The surface this binder covers belongs to an acyl-CoA thioester hydrolase of the YbgC/YbaW family, from Dethiosulfovibrionaceae. It combines an exposed helix, the edge of a neighbouring strand and the loops beside them. Both the structures and the binding outcomes described here were computed from predicted models, not measured, so whether any design really binds is unknown.

Target sequence: MICRSCDVTFRVRYAETDQMGIAHHSNYFVWFEMGRSELCLLWGVPYEQWEKAGVILPLAEVSCRYRRPALYDEQLRLVTTLDSVSRVSVSFSYRLLGAEGELRAQGWTKHAFASPDGKLIKGGHEFLSPLIETMKRVLETPENA

Starting binder sequence: GEESAIAYLAAELKNLEEYEMSIRVKDLGDEEDGIKSYLVEVYDADDKKVGEIKIKAKSLIEAMREVDKKVEEALQ

In silico complex, binder last:
Amino acid sequence: MICRSCDVTFRVRYAETDQMGIAHHSNYFVWFEMGRSELCLLWGVPYEQWEKAGVILPLAEVSCRYRRPALYDEQLRLVTTLDSVSRVSVSFSYRLLGAEGELRAQGWTKHAFASPDGKLIKGGHEFLSPLIETMKRVLETPENA
Amino acid sequence: GEESAIAYLAAELKNLEEYEMSIRVKDLGDEEDGIKSYLVEVYDADDKKVGEIKIKAKSLIEAMREVDKKVEEALQ
Repeated sequence: MICRSCDVTFRVRYAETDQMGIAHHSNYFVWFEMGRSELCLLWGVPYEQWEKAGVILPLAEVSCRYRRPALYDEQLRLVTTLDSVSRVSVSFSYRLLGAEGELRAQGWTKHAFASPDGKLIKGGHEFLSPLIETMKRVLETPENA
Repeated sequence: GEESAIAYLAAELKNLEEYEMSIRVKDLGDEEDGIKSYLVEVYDADDKKVGEIKIKAKSLIEAMREVDKKVEEALQ
């Protein structure tokens, strides 16, 4: 069973912030990766299983719109959502929410399906092909409120 | 350019209530000895590019950590 999205709640760590307690912009991309990892785990296919099957997900492009700073020790909630999938690629979107549900940042990542040597996987993969079809089915099904 | 991108990010860090920026990072597709080239683009609230930074790094996250360092140096 594949859920379209998941939530991860976390506190901003001291090591993630500058001298003023403001999170460095790079750490938002680390948080995005945490969300993707959790979503795959909930799907029953953690990243280790992808790698054992000969699939890695190189990050081709990422975007983050920063709306309000994240501060040391704040509790934040990251919503990670499967956004699109094709035979050769997958994308996710992200909403980072504060304690009162306010939007702190939003973004997306785009990934290629590749073998560990970096070559694009274009189809026929025993692990990947059925997973892609399942993701397509989930994306075509309207979500219940 | 790079100076414009870093200056914009540094100025936005001083605004503790609201940011008006986006960052986009692209893997440019080249690689030599495990080092890749990344393009870091900085946009204002209206999606107008205010600058870009080309960085060589082992990963996208490491490229962005270099951007963080450049911004902190500019604030000194």

On the target, the helix offers H25, S26, F29 and V30, with H24 just before it. The strand runs from A60 to Y66 and carries both charges, E61 and R65, and greasy V62. R67, R68 and P69 follow in a loop.

The 76-residue binder answered with three elements. Its strand, S22 to D27, paired backbone to backbone with the target's strand at C64, V62 and A60. Its second helix set L60, I61 and M64 against F29, with D68 and E72 near H24. The loop before the strand placed Y19 over Y66, R67, R68 and P69. This design was the first current lead, and each candidate below carried two mutations made on the lead of the moment.

The first candidate combined N15→Q and M21→P, both in binder loops. N15 only grazed the target's P69, while M21 lay against H25 and Y66 and shared a backbone hydrogen bond with Y66. The pair was predicted to weaken affinity for the target, so the lead stayed. P21 kept the backbone bond and Y66 but lost H25, and Q15 made no steady contact. Proline's smaller side chain may have covered less of the histidine.

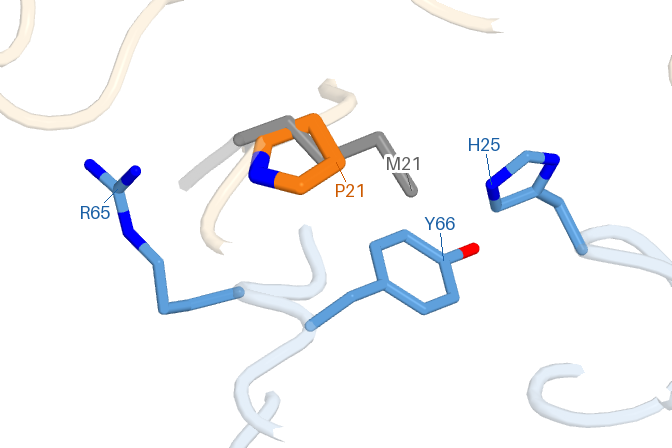
The M21→P mutation beside target residues H25, R65 and Y66, with the old side chain in gray, the new one in orange and the target's residues in blue. Each close-up shows one of several predicted models, with close polar atoms joined by dashes; some don't hold up in repeat predictions, and the text doesn't count them.

Next came I23→V in the binder's strand and D68→A in its second helix. I23 packed against H25 and Y66 of the target; D68 touched H24 and hydrogen-bonded to S26. Predicted binding after these changes was far worse than that of the current lead, which was retained. V23 kept Y66 but not H25, and A68 had no steady contact. Alanine can neither carry charge nor hydrogen-bond through its side chain, a plausible part of the loss.

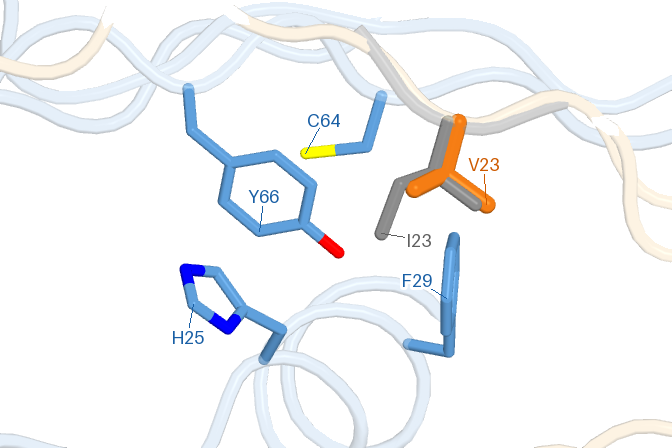
The I23→V mutation, shown with target residues H25, F29, C64 and Y66.

Another candidate paired I23→M with M64→L. I23 had the contacts just described, and M64, on the second helix, packed against the target's S26 and F29. For this binder, the two mutations were predicted to hinder binding, and neither was kept. M23 still reached H25 and Y66, and L64 still covered S26 and F29. Nearby, however, V25 and L60 lost F29, so the greasy packing may have been disturbed around the new side chains.

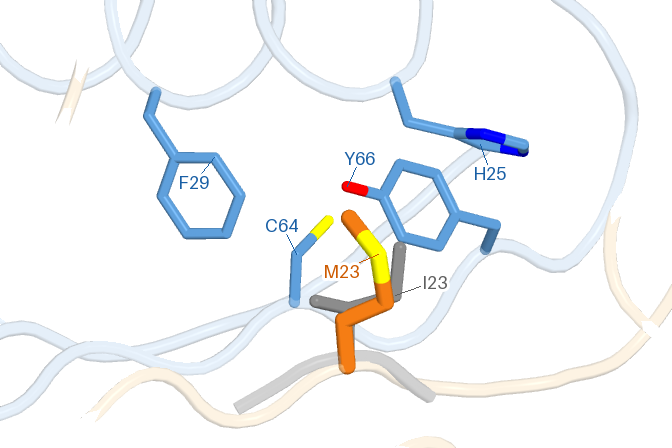
The I23→M mutation, shown with target residues H25, F29, C64 and Y66.

R24→E and M64→S were then tried together. R24, on the binder's strand, lay against the target's E61 and W108; M64 sat on S26 and F29. The variant was likely to bind the target less avidly than the current lead, which stayed in place. E24 moved to S63, while S64 held its old neighbours. Facing E61 with a second negative charge probably did not help, and serine offers less greasy surface to F29.

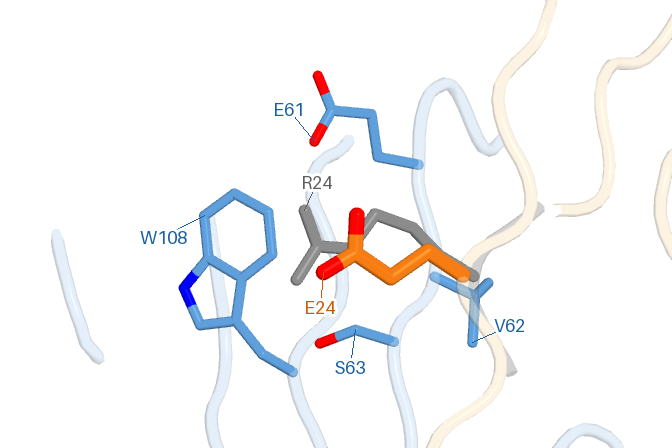
The R24→E mutation, shown with target residues E61, V62, S63 and W108.

The following candidate changed R24→Q and K26→R, two strand positions that both touched the target's E61. The prediction left affinity for the target about as it was, and the lead was not replaced. Q24 now lay against S63 instead of E61 and W108, while R26 stayed on E61. Keeping a positive charge at position 26 may have helped offset the one removed at 24.

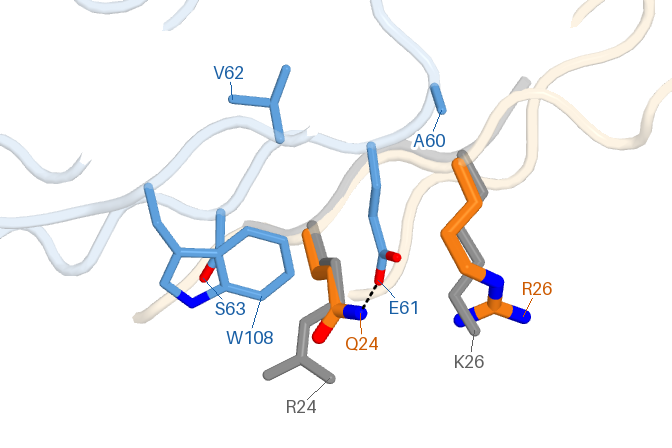
The R24→Q and K26→R mutations, shown with target residues A60, E61, V62, S63 and W108.

L16→V and M64→I came together. L16, in the binder's loop, packed on the target's I22, and M64 on S26 and F29. Binding after these mutations was predicted to be worse than that of the current lead, so both were dropped. V16 lost I22 and only brushed P69, whereas I64 kept both of its contacts. Valine's shorter side chain may simply have been too small to fill the space by I22.

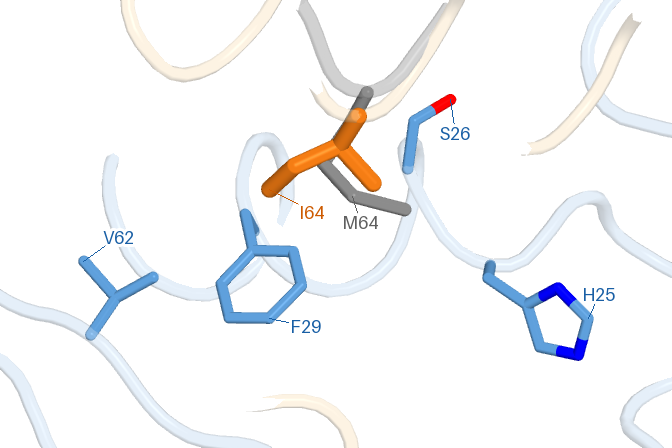
The M64→I mutation, shown with target residues H25, S26, F29 and V62.

E17→V was joined with I23→L. E17, a loop residue, made only slight contact with the target's R68 and P69; I23 lay on H25 and Y66. For this binder, the pair was expected to hinder binding, and the lead was unchanged. V17 made the same slight contact, but without a negative charge near R68. L23 kept Y66 and lost H25, and L13 also came away from H25. Reduced cover over that histidine may have contributed.

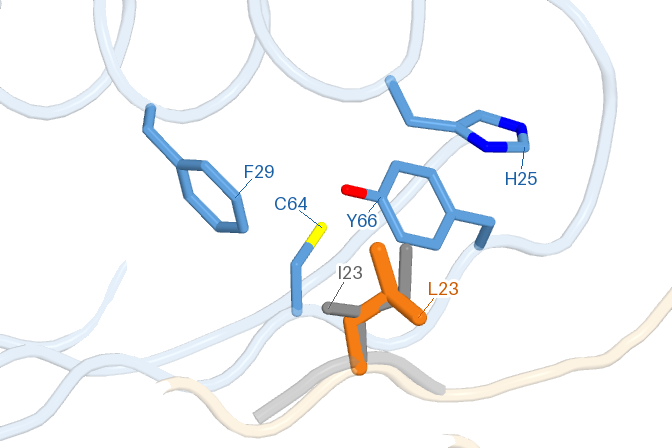
The I23→L mutation, shown with target residues H25, F29, C64 and Y66.

I23→M returned, this time with R24→A. The old residues touched H25 and Y66, and E61 and W108, respectively. This variant was likely to bind the target far less avidly than the current lead, which was kept. M23 preserved its contacts, but A24 did little more than graze V62 and S63. A small, uncharged side chain has nothing to offer the acidic E61, which may account for some of the drop.

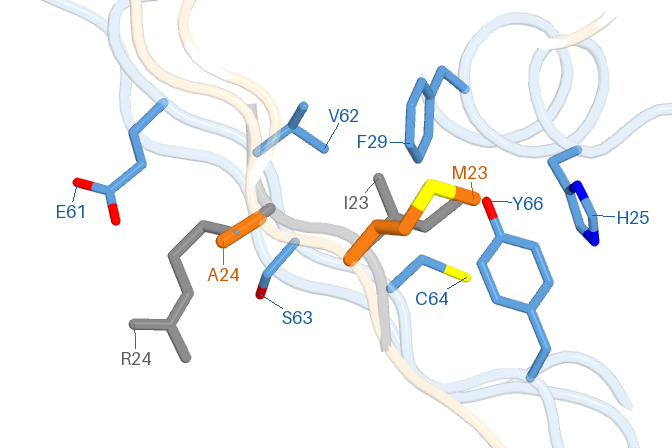
The I23→M and R24→A mutations, shown with target residues H25, F29, E61, V62, S63, C64 and Y66.

In the next candidate, M21→S replaced the loop residue on H25 and Y66, and D68→E lengthened the acid near H24 and S26. Affinity for the target was predicted to stay about as it was, and the lead stood. S21 kept only its backbone bond to Y66. E68 packed on H24 and S26 and hydrogen-bonded to S26 and to the backbone of H25 and S26. The retained acid may have balanced the packing lost at 21.

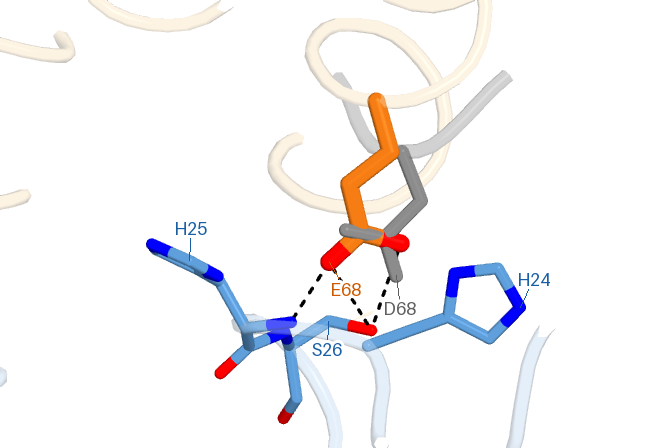
The D68→E mutation, shown with target residues H24, H25 and S26.

A45→K and E72→Q followed. A45, in a loop, hydrogen-bonded through its backbone to the target's R65, and E72, on the second helix, hydrogen-bonded to H24. Predicted binding after these mutations was better than that of the current lead, so this design, with K45 and Q72, became the new lead. K45 kept the same backbone bond, and Q72 packed on H24 without the hydrogen bond. These contacts do not clearly explain the gain, nor show which mutation mattered.

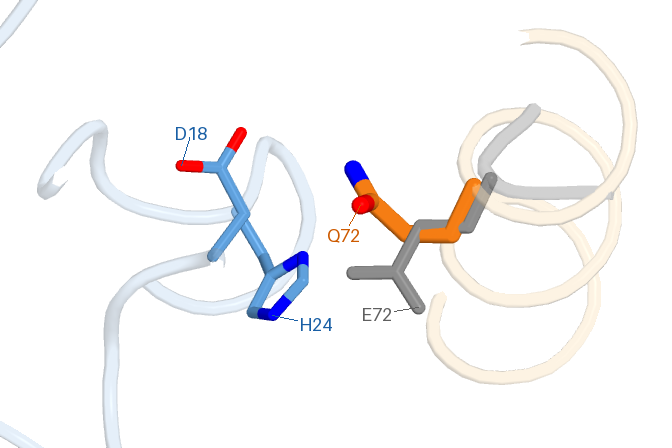
The E72→Q mutation, shown with target residues D18 and H24.

On that lead, Y19→Q was combined with D68→H. Y19 covered Y66, R68 and P69 of the target; D68 packed on H24 and S26 and hydrogen-bonded to S26 and to the backbone of H25 and S26. For this binder, the two were predicted to hinder binding strongly, and the lead held. Q19 kept P69 and gained a backbone bond with R67, while H68 touched only H24. Losing both an aromatic ring and an acid is a likely cause.

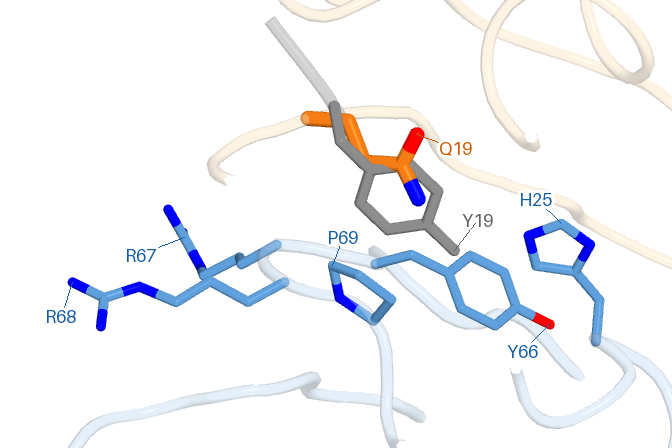
The Y19→Q mutation, shown with target residues H25, Y66, R67, R68 and P69.

L60→R and Q72→L altered the second helix. L60 packed against the target's F29, L59 and V62, and Q72 against H24. The variant was likely to bind the target far less avidly than the current lead, which was retained. R60 lost F29 and came close to R36, a like charge, while L72 turned to D18. A charged side chain suits this greasy patch poorly, and the nearby arginine probably made matters worse.

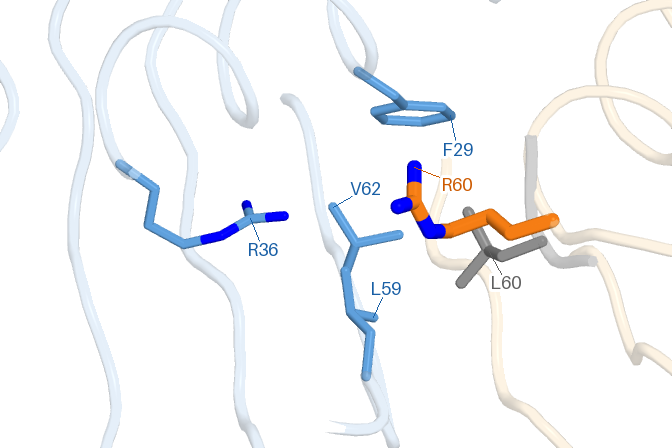
The L60→R mutation, shown with target residues F29, R36, L59 and V62.

Y19→F and E20→R changed neighbouring loop positions. Y19 lay over Y66, R68 and P69, and E20 formed salt bridges with the target's R65 and R67. The pair was predicted to weaken affinity for the target, so neither went forward. F19 kept the ring's contacts and added R67, but R20 merely skimmed Y66. Putting a positive charge near two arginines is a likely part of the problem.

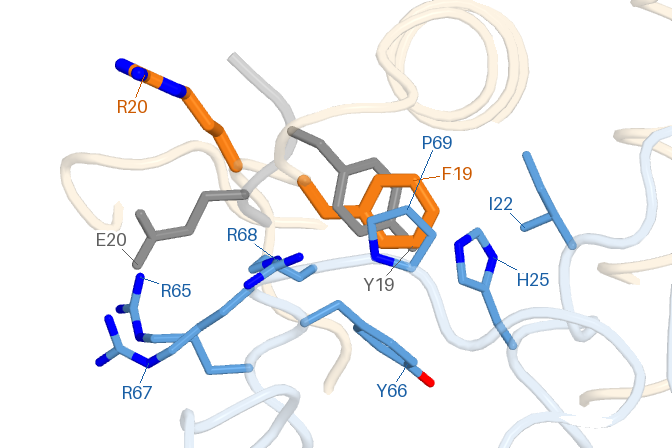
The Y19→F and E20→R mutations, shown with target residues I22, H25, R65, Y66, R67, R68 and P69.

E20→Y then came with D68→T. The first removed the salt bridges to R65 and R67; the second replaced the acid bonded to S26 and to the backbone of H25 and S26. Binding was predicted to be far worse than that of the current lead, which remained. Y20 made only slight contact with Y66, and T68 kept H24 but none of the hydrogen bonds. The loss of two negative charges may have been costly.

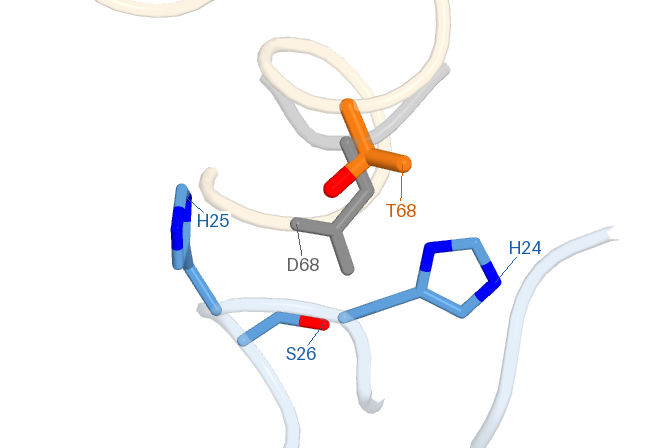
The D68→T mutation, shown with target residues H24, H25 and S26.

K26→R was tried again, now with D27→E. K26 packed on the target's E61, and D27 packed on A60 while pairing with its backbone. For this binder, the combination was predicted to be binding-neutral, and the lead did not change. R26 stayed on E61, and E27 kept the backbone pairing but not the packing. Both mutations preserved charge, which fits the small effect.

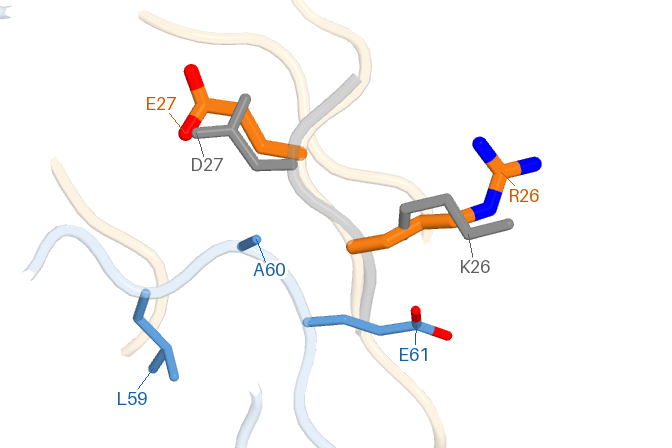
The D27→E and K26→R mutations, shown with target residues L59, A60 and E61.

L13→M, on the binder's first helix, was joined with E20→Q. L13 packed on the target's I22, and E20 bridged R65 and R67. The variant was likely to bind the target about as well as the current lead, which kept its place. M13 still covered I22, one greasy side chain standing in for another. Q20 gave up the salt bridges and barely met Y66, so that charge pairing may have added little on balance.

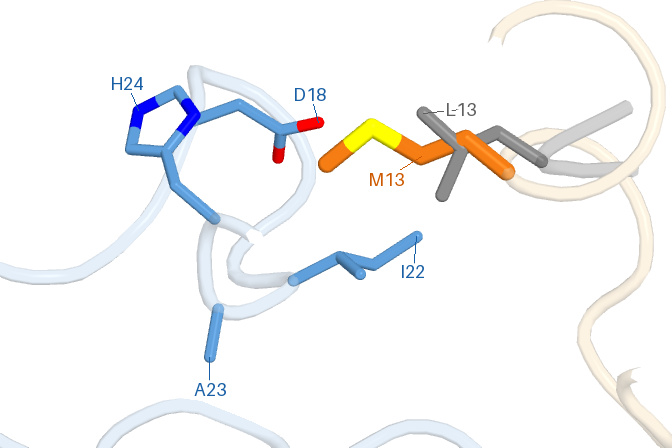
The L13→M mutation, shown with target residues D18, I22, A23 and H24.

E20→G and M21→H came next, side by side in the loop. E20 had its salt bridges to R65 and R67, and M21 its packing on H25 and Y66. The pair was predicted to improve affinity for the target, and the design with G20 and H21 became the new lead. G20 made backbone hydrogen bonds to R65 and Y66. H21 kept M21's contacts and added a hydrogen bond to H25, which methionine was poorly suited to make; that may be part of the gain.

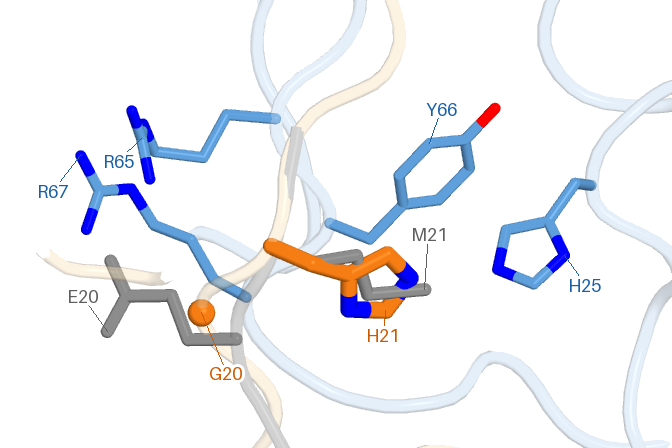
The M21→H and E20→G mutations, shown with target residues H25, R65, Y66 and R67.

Y19→W and R24→Y were tested on this lead. Y19 covered Y66, R67, R68 and P69, while R24 touched W108 and formed a salt bridge with E61, though close to the like-charged K110. Predicted binding was on par with that of the current lead, which was not replaced. W19 kept every contact and added I22 and H25. Y24 hydrogen-bonded to E61 but lost W108. The wider aromatic surface may have offset the lost charge pairing.

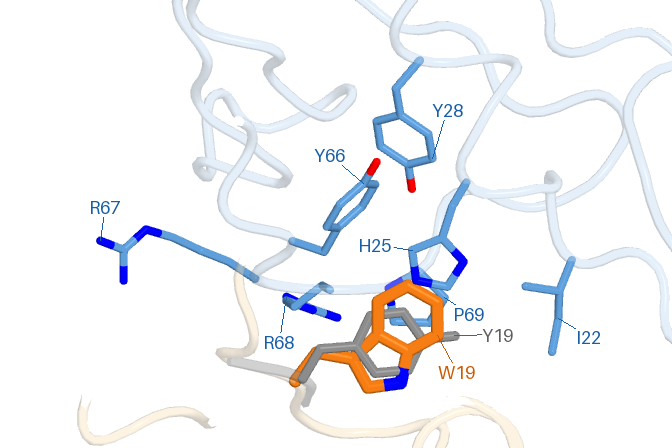
The Y19→W mutation, shown with target residues I22, H25, Y28, Y66, R67, R68 and P69.

G20→M was combined with D68→N. G20 held backbone bonds to R65 and Y66, and D68 its bonds to S26 and to the backbone of H25 and S26. For this binder, the two were predicted to hinder binding strongly, and the lead stood. M20 only skimmed Y66, and both backbone bonds were gone. N68 kept H24 and the bond to S26 but lost those to the helix backbone. Asparagine's missing charge may also have mattered.

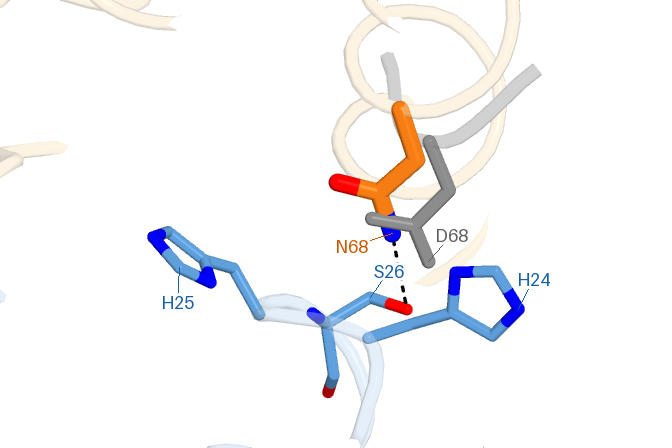
The D68→N mutation, shown with target residues H24, H25 and S26.

The overall best by prediction was therefore the lead with E20→G, M21→H, A45→K and E72→Q.

Final binder sequence: GEESAIAYLAAELKNLEEYGHSIRVKDLGDEEDGIKSYLVEVYDKDDKKVGEIKIKAKSLIEAMREVDKKVQEALQ

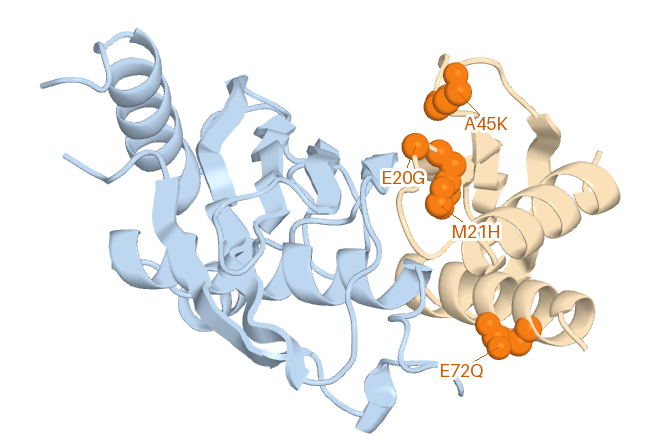
The whole final complex, with the target in pale blue, the binder in pale orange and the side chains that differ from the start as orange spheres.

Taken together, the predictions favored a greasy centre framed by well-placed polar groups. Because mutations came in pairs, these lessons describe patterns, not isolated effects. Against the target's F29, L59 and V62, binder position 60 appeared to need a greasy side chain, and arginine there is best avoided. Position 64 favored methionine, since leucine, isoleucine and serine all appeared in weaker candidates. Position 23 favored isoleucine over valine, leucine or methionine, although its partners may share the blame. Leucine looked preferable to valine at 16, while 13 accepted methionine.

Near H24, H25 and S26, position 68 called for an acid. Glutamate was tolerated, whereas alanine, histidine, threonine and asparagine all came with large predicted losses. Position 19 favored a broad aromatic ring over Y66 and the loop after it: tryptophan was tolerated and glutamine was not, while phenylalanine's result was clouded by the arginine beside it.

Facing E61, position 26 worked with either lysine or arginine. Position 24 accepted arginine, glutamine or tyrosine, but glutamate and alanine are better avoided. At 20, glycine suited the final lead, and a salt bridge to R65 and R67 seemed dispensable; arginine, tyrosine and methionine there all fared poorly in company. Histidine at 21 was the most promising choice beside H25, with proline the one to avoid. Lysine at 45 and glutamine at 72 are worth keeping together, since their separate shares remain unknown.